# An antibody against the strands and loops of an archaeal SWIM domain

Let us begin with a tryptophan. It sat on a loop of our target, a SWIM-type domain-containing protein from a Thermoprotei archaeon, with a tyrosine beside it and a stretch of hydrophobic strands nearby. The binder was an antibody Fv. The structures and binding effects you will meet all came from computational prediction, and none from an experiment.

Here is the target: MCNLDKAFQKFEECMIKKGKSLSFIKRCRKRLRDVVKVKENMWIVKGRPSLGDWYSAYIVVYIEEKKRYMCSCQSPERAFSGKRRKELCSHVGAVILYNMVHRNEHAY

And here is the starting antibody: VH: QVQLVQSGAEVKKPGSSVKVSCKASGGSSSNLMFGWVRQAPGQGLEWMGVIILMFRAADYPQRFQGRVTITADESTATAYMELRSLRSDDTAVYYCARFVFLPKPGRIKFYWGQGTLVTVSS VL: DIQMTQSPSSLSASVGDRVTITCRASDMRFPNLNWYQHKPGEAPKLLIYSASRLHTGVPSRFSGSGSGTDFTLTINNLQPEDFATYYCQQSLLVLLSFGGGTKVEIK

A model of the two together, with the target as the first chain:
């Protein structure tokens, strides 16, 4: 419990610095149990319709050369209303939180 | 709707390598995974690994780590599986498979190629 | 790696019989269980996806059930074309495994 509380606090502070809302942070926390680590730099996040998910599962990877995460939810098949932009999705947010909980941290 | 066409049968000597191709046609492009499965004579289906095209990221079961390489060419919608250091027990039919995400109810299906026989003999 | 225990490894049956094949998974997190029919010289054919959903064109005499770690394929009113090997397959995307197979032979 103490380690979880520290991880959640650190995650919240990091996400607020990145301009993410409290509702985004809450969604990432709800997804924590849905994260499955496949191997170094690869995770699966189980999809949840109640969190707006289109698919049953998402793949998240960390790209060492670019020092950034990518998620399969950024597929060109998905339509986005308004502007086309790359935002930190809550699937990636959940993986970042998962890594803070399990001490598998990478640069965001 | 999705069609997968694999390269033809091959005969190989022990110690060599084989590279099997799998071309996808029909259906929509999606951020997709190509998987590979084999079946040796008298044996069950054996998972060999997958590539996720969007990330050019591959993953393999432990027993194939170091011997198999799965790659893809997005411009031709073609996946490749290379198996190295061939042994006689690598004689099998090799299948490619394409993973399709079904939105509602959020499920996954596989579509299969026709298979490629690889024979490894002295 | 995911491990699947499929039973029986083989069975003998007559046309018209009801056949039941079971599959046990090592990991409860993987809800996508598929059933395949495989005949020599052909690619595996999808029968059931997501434990219980019938694939397009598959006869209604095939059904799937189960959840968690225990899953069942049932073939009612077995037909001559149903003599084949059947595989369960569980996946969460790249985390995937097949059962050992069940050969259904004519009695």
């Amino acid at each position: 419990m103490c380690n979880l509380d520290k991880a959640f606090q650190k995650f919240e502070e990091c996400m607020i610095k990145k301009g993410k809302s409290l509702s985004f942070i809450k969604r990432c926390r709800k997804r924590l149990r849905d994260v499955v680590k496949v191997k170094e730099n690869m995770w699966i996040v189980k999809g949840r319709p109640s969190l707006g998910d289109w698919y049953s599962a998402y793949i998240v990877v960390y790209i060492e050369e670019k020092k950034r995460y990518m998620c399969s939810c950024q597929s060109p098949e998905r339509a986005f209303s308004g502007k086309r932009r790359k935002e930190l999705c809550s699937h990636v947010g959940a993986v970042i939180l998962y890594n803070m909980v399990h001490r598998n941290e990478h640069a965001y | 709707q999705v069609q997968l066409v694999q390269s033809g049968a091959e005969v190989k000597k022990p110690g060599s390598s084989v590279k099997v191709s799998c071309k996808a046609s029909g259906g929509s492009s999606s951020n997709l995974m190509f998987g590979w499965v084999r079946q040796a004579p008298g044996q069950g289906l054996e998972w060999m690994g997958v590539i996720i095209l969007m990330f050019r990221a591959a993953d393999y079961p432990q027993r194939f780590q170091g011997r198999v390489t799965i790659t893809a060419d997005e411009s031709t919608a073609t996946a490749y599986m290379e198996l190295r250091s061939l042994r006689s027990d690598d004689t099998a039919v090799y299948y490619c498979a394409r993973f399709v995400f079904l939105p509602k109810p959020g499920r996954i299906k596989f579509y299969w190629g026709q298979g490629t026989l690889v024979t490894v003999s002295s | 790696d995911i491990q699947m225990t499929q039973s029986p490894s083989s069975l003998s049956a007559s046309v018209g019989d009801r056949v039941t094949i079971t599959c046990r998974a090592s990991d409860m997190r993987f809800p996508n269980l598929n059933w395949y029919q495989h005949k020599p010289g052909e690619a595996p054919k999808l029968l059931i996806y997501s434990a219980s959903r019938l694939h397009t064109g598959v006869p209604s005499r095939f059904s799937g059930s189960g959840s968690g770690t225990d899953f069942t394929l049932t073939i009612n009113n077995l037909q001559p074309e149903d003599f084949a090997t059947y595989y369960c397959q569980q996946s969460l995307l790249v985390l995937l495994s097949f059962g050992g197979g069940t050969k259904v032979e004519i009695k």

Numbering runs sequentially along each chain, without an antibody scheme. Antibody residues are marked heavy or light, and all others are the target's.

At the start, heavy CDR-H3 lay against that tryptophan, Trp54, and its neighbor Tyr55. CDR-H2 and light CDR-L3 covered the strands from either side of Ile59, while CDR-H1 reached Glu77. Each mutant was built on the best design so far, which I will call the reference, and compared with it.

## The heavy chain along the target's loops

Heavy V100K + P103I, both in CDR-H3, was predicted to strengthen binding and became the reference. Heavy Pro103 had rested on Trp54, whereas the isoleucine used its backbone to hydrogen-bond with Ser56. Heavy position 100 made no lasting contact either way. Heavy Phe101 also gained Ile59, and heavy Asp59 traded its Lys39 salt bridge for packing on Val38. The loop may have settled better, though neither edit could be credited alone.

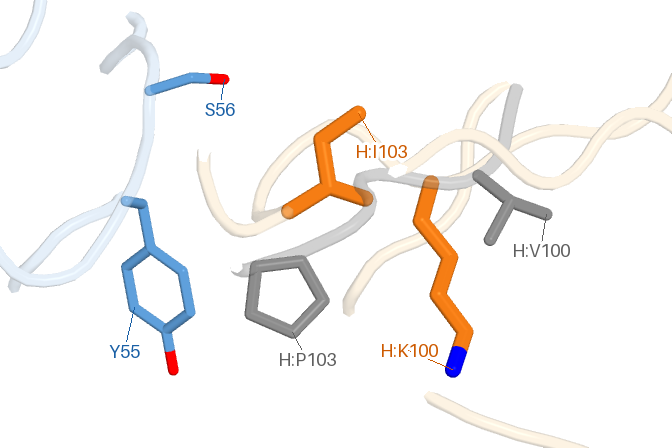
Heavy P103I and V100K near Tyr55 and Ser56, with the old binder laid onto the new pose, old side chains gray, new ones orange and target residues blue. The close-ups each come from a single predicted structure, whose polar contacts are dashed; the text counts only contacts that most of the models share.

With heavy A58T + L102N and light F30D, affinity was expected to rise, and all three were carried forward. Heavy Leu102 had packed on Tyr55 and Tyr58. Asparagine kept Tyr55 and hydrogen-bonded to the Ser72 backbone, so a small amide plausibly suited this partly polar spot. Heavy Thr58 preserved a backbone bond to Lys39, and light position 30 stayed clear of the target.

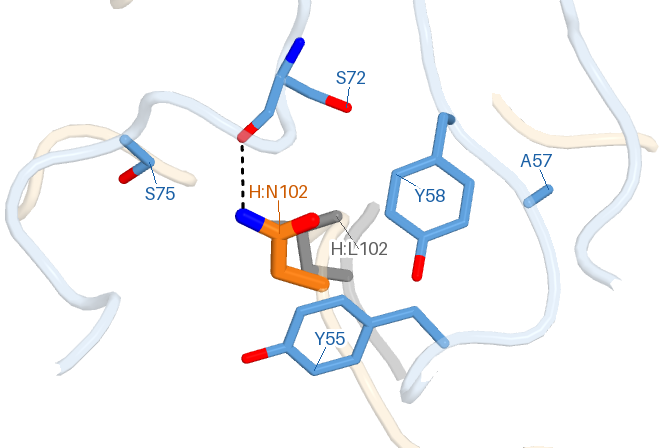
Heavy L102N among Tyr55, Tyr58, Ser72 and Ser75.

Heavy S30R + I103Q left predicted binding about the same, so the reference stood. In CDR-H1, heavy Ser30 had hydrogen-bonded to Ser75 and Glu77, but arginine merely leaned on Pro76. Heavy Gln103 made backbone bonds to Ser56, which the isoleucine now only grazed. Gain and loss may have cancelled.

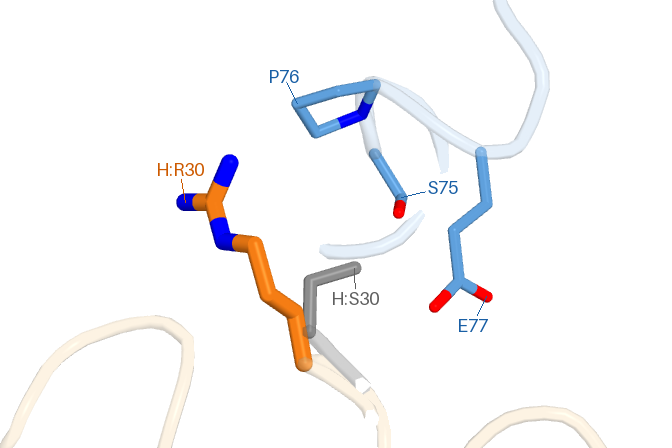
Heavy S30R beside Ser75, Pro76 and Glu77.

## The hydrophobic strands and their edges

Light V94D + L95M, in CDR-L3, was predicted to weaken binding sharply. Light Val94 and Leu95 had both packed on Val38, with the leucine also reaching Ile44. Neither replacement held a steady contact, and light Leu93 lost Ala57. Burying a carboxylate is costly, so aspartate was a likely poor match, though flexible methionine may have contributed.

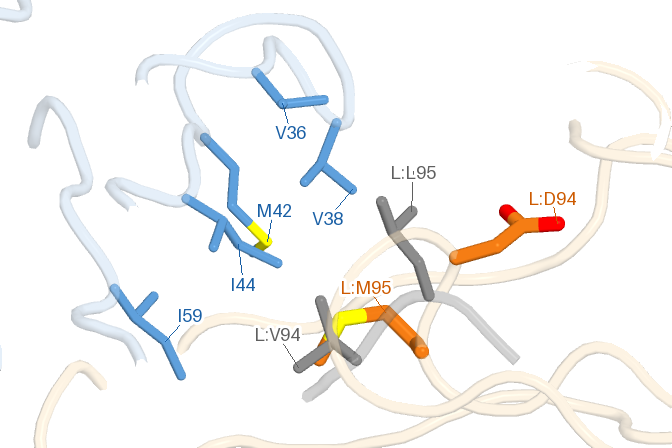
Light V94D and L95M facing Val38 and Ile44.

A large drop in affinity was expected from heavy F55H + light R29F. Heavy Phe55, in CDR-H2, had spread across Ile59, Val61, Met70, Cys71 and Ser72. The smaller, more polar histidine retained only Ile59 and Val61, suggesting that it filled this patch poorly. In CDR-L1, light Arg29 had packed on Val36 and bonded through its backbone to Lys46, while phenylalanine just brushed Lys46.

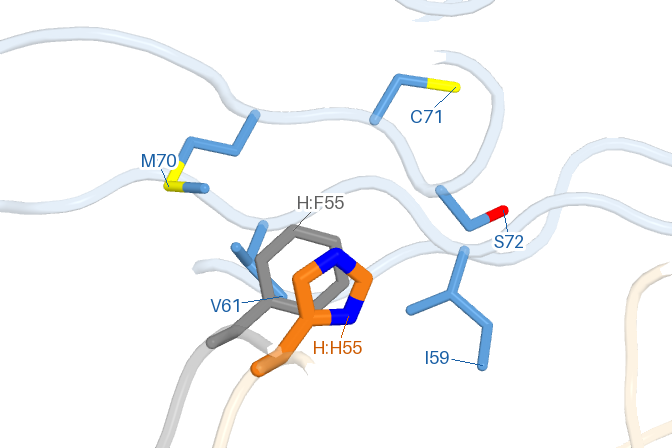
Heavy F55H against Ile59, Val61, Met70, Cys71 and Ser72.

Heavy K104R + light L93E was predicted to weaken binding greatly. Light Leu93 had nestled among Ile44, Ala57, Tyr58 and Ile59. Glutamate left them all, hardly reaching Val38, and light Leu95 lost its packing too. In CDR-H3, arginine touched Trp54 more faintly than lysine had. I would suspect mainly the charge introduced at a greasy spot.

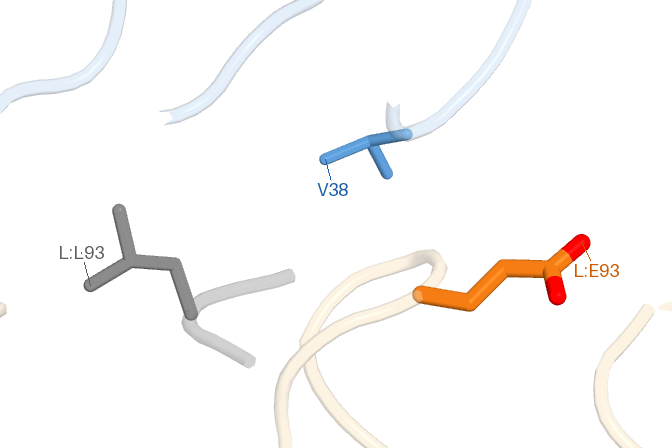
Light L93E near Val38, with the old binder laid onto the new pose.

For heavy T58F with light L93M + L95Y, the model predicted much weaker binding. Light Met93 kept Ile44 and Ile59 but lost Ala57 and Tyr58, and light Tyr95 gave up the leucine's hold on Val38 and Ile44. Heavy Phe58 retained the backbone bond to Lys39. Shape apparently mattered here as well as hydrophobicity.

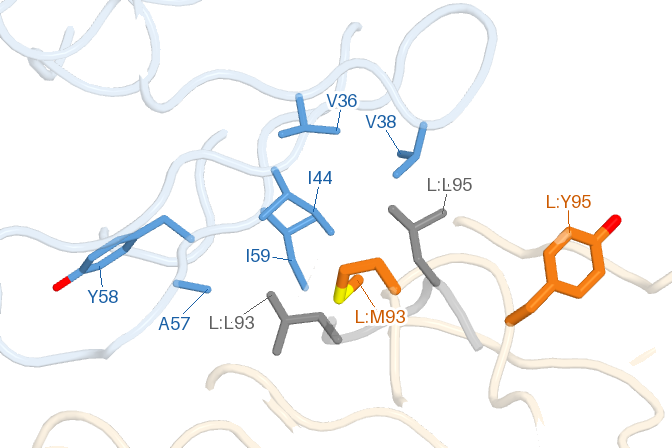
Light L93M and L95Y by Val38, Ile44, Ala57, Tyr58 and Ile59.

Heavy N102I + light L93T was expected to reduce affinity substantially. Heavy Ile102 still lay on Tyr55, but without the amide, the bond to the Ser72 backbone disappeared. Light Thr93, shorter and more polar than leucine, kept only a glancing contact with Ile44. Either loss could have mattered.

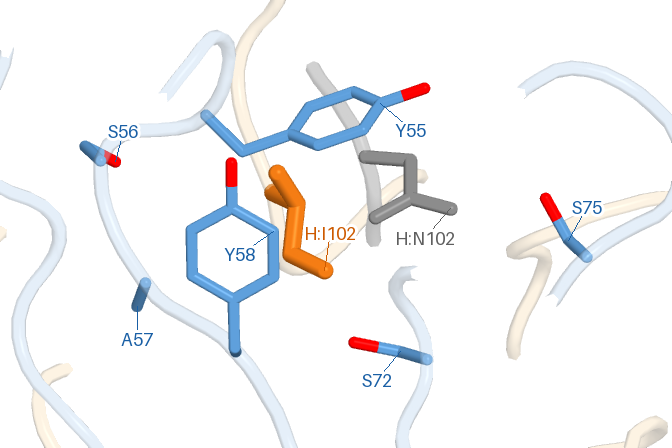
Heavy N102I near Tyr55, Ser72 and Ser75.

Heavy F55Y + P105T with light L92S was predicted to weaken binding severely. The model could not place this antibody reliably, so we had no new contacts to read. Previously, heavy Phe55 had covered the Val61 and Met70 patch, heavy Pro105 had rested on Ser56, and light Leu92 on Ile44. Each edit added a hydroxyl, perhaps unwelcome where a nonpolar side chain had packed.

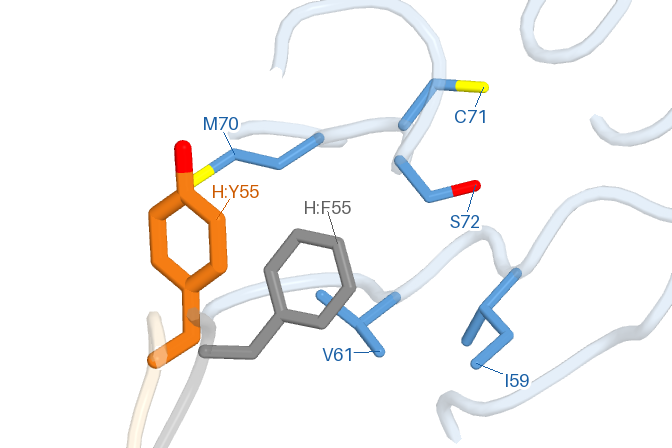
Heavy F55Y by Ile59, Val61, Met70, Cys71 and Ser72, with the mutant laid onto the earlier design's pose.

## The Trp54 and Glu77 loops

Heavy K100P + I103P + K104R was expected to reduce affinity. Heavy Arg104 added Tyr55 to the lysine's Trp54 contact, heavy Pro103 made backbone bonds to Ser56, and heavy position 100 still had no stable partner. However, heavy Asn102 lost Ser72, and heavy Ser30 lost its backbone bond to Glu77. The prolines may have constrained CDR-H3, but the contacts gave no clear answer.

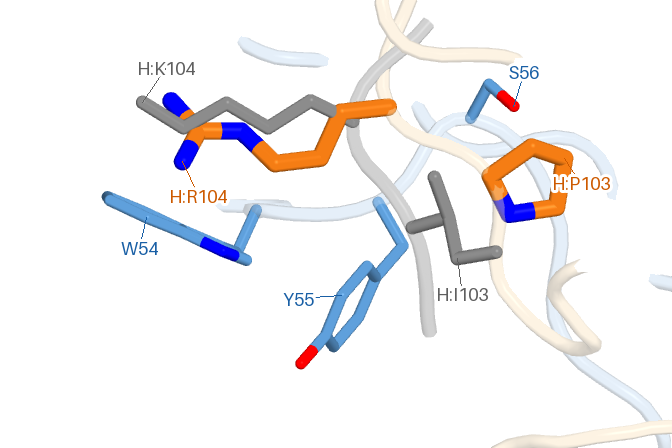
Heavy K104R and I103P alongside Trp54, Tyr55 and Ser56.

Weaker binding was predicted for heavy S30G + K104H. Glycine gave up the serine's bonds to Ser75 and Glu77, while histidine left Trp54 and only skimmed Ser56, perhaps lacking the reach to lie along the indole. New bonds from heavy Asn31 to Ser75 and heavy Asn102 to Ser72 apparently did not compensate.

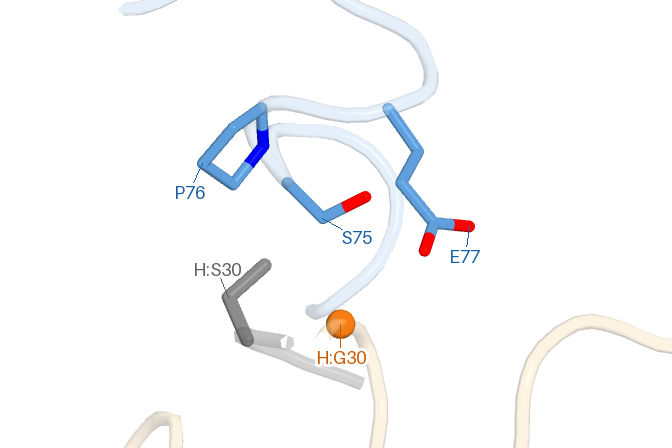
Heavy S30G beside Ser75, Pro76 and Glu77.

## The heavy chain around Ile59

Heavy S30Y + F55I was expected to reduce affinity drastically, and no dependable binding arrangement emerged. The edits replaced the small serine that had bonded to Ser75 and Glu77 and the flat ring that had stretched from Ile59 to Ser72. A branched isoleucine might not span that surface, although the bulky tyrosine could also have interfered.

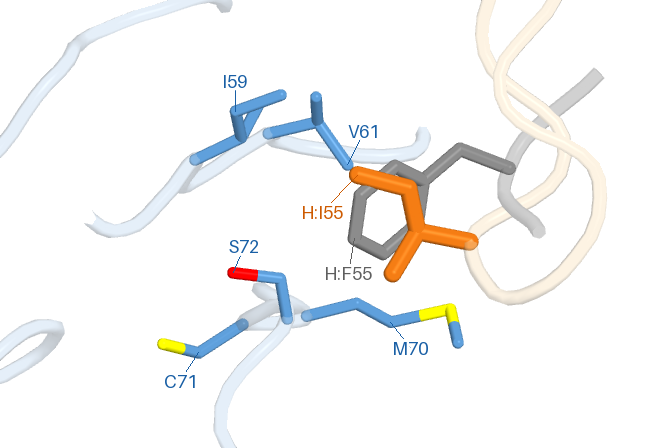
Heavy F55I with Ile59, Val61, Met70, Cys71 and Ser72.

Heavy I52V + K104R was predicted to strengthen binding and became the reference. In CDR-H2, valine kept the isoleucine's contact with Ile59 but let go of Met42, while heavy Arg104 lightly touched Trp54 and Tyr55 where lysine had packed on Trp54. These contacts did not explain the gain. Notice, though, that this arginine had appeared in two unfavorable mutants, whose other edits now looked more suspect.

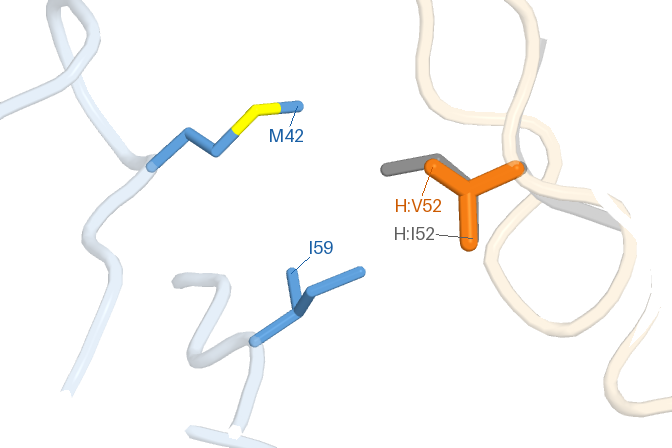
Heavy I52V next to Met42 and Ile59.

Heavy S29F + F101V + I103Q was expected to enhance affinity, and these edits were kept. Heavy Val101 held Ile59 but dropped the phenylalanine's contact with Ser72. Heavy Gln103 retained the backbone pairing with Ser56 and gained further bonding there. Heavy Phe29 lost the serine's faint touch on Glu77, and heavy Asn102 now bonded to Ser75 instead of Ser72. Closer pairing with Ser56 may have helped, but glutamine had also appeared in a neutral mutant.

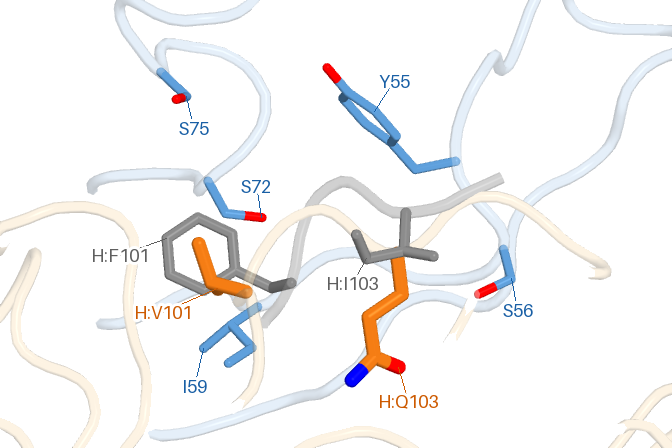
Heavy F101V and I103Q near Ser56, Ile59 and Ser72.

Heavy N102F + Q103R was predicted to weaken binding markedly. Phenylalanine kept Tyr55 but lost the asparagine's bond to Ser75, while arginine abandoned Ser56 and scarcely met Tyr55. Heavy Val101 also lost Ile59, and heavy Pro105 lost Ser56, suggesting that the larger side chains displaced the loop.

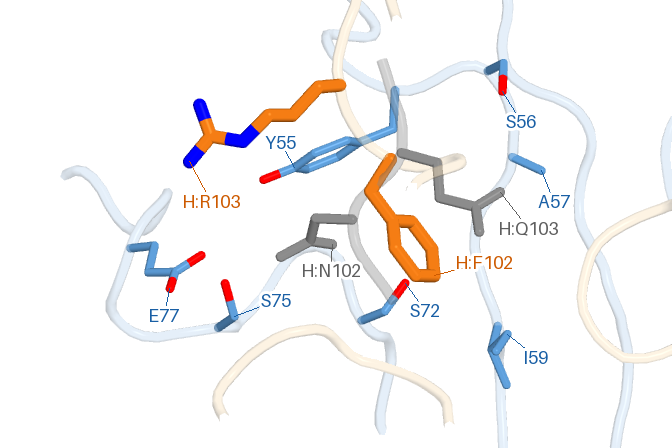
Heavy N102F and Q103R among Tyr55, Ser56, Ile59 and Ser75.

## What this surface asked of a binder

The best design was therefore the reference that acquired heavy S29F + F101V + I103Q. It was predicted to bind far more strongly than the starting antibody, with a confidently modelled interface.

Its sequence was: VH: QVQLVQSGAEVKKPGSSVKVSCKASGGSFSNLMFGWVRQAPGQGLEWMGVIVLMFRATDYPQRFQGRVTITADESTATAYMELRSLRSDDTAVYYCARFKVNQRPGRIKFYWGQGTLVTVSS VL: DIQMTQSPSSLSASVGDRVTITCRASDMRDPNLNWYQHKPGEAPKLLIYSASRLHTGVPSRFSGSGSGTDFTLTINNLQPEDFATYYCQQSLLVLLSFGGGTKVEIK

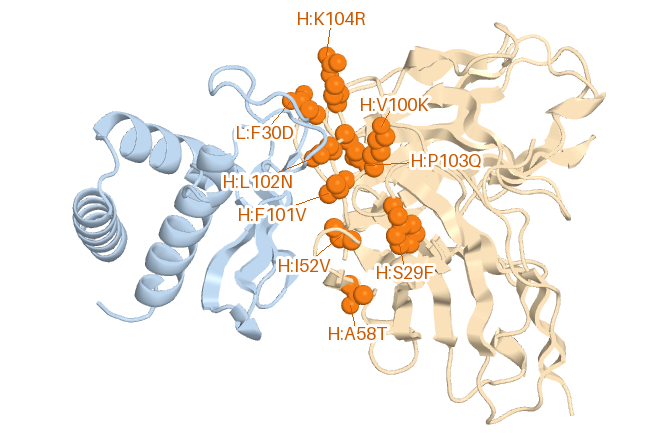
The whole final complex, with the target pale blue, the binder pale orange and side chains that differ from the start as orange spheres.

What should you take away? Since edits always came in groups, the lessons for single positions remained inferences. The predictions favored a nonpolar core: heavy Phe55 over Ile59, Val61 and Met70, light Leu93 between Ile44 and Ile59, and light Leu92, Val94 and Leu95 along Ile44 and Val38. Valine sufficed at heavy positions 52 and 101, beside Ile59.

Along the loops, they favored a small hydrogen-bonding amide at heavy 102, backbone pairing with Ser56 at heavy 103, and a long basic side chain at heavy 104, against Trp54 and Tyr55. Heavy Thr58 kept a backbone bond to Lys39, and no mutant replacing heavy Ser30 came out ahead.

The things to avoid were charged, polar or reshaped side chains in the CDR-L3 patch, purely hydrophobic replacements for heavy Asn102, and the loss of heavy Phe55. Every mutant that altered that phenylalanine or light Leu93 was predicted to bind far more weakly.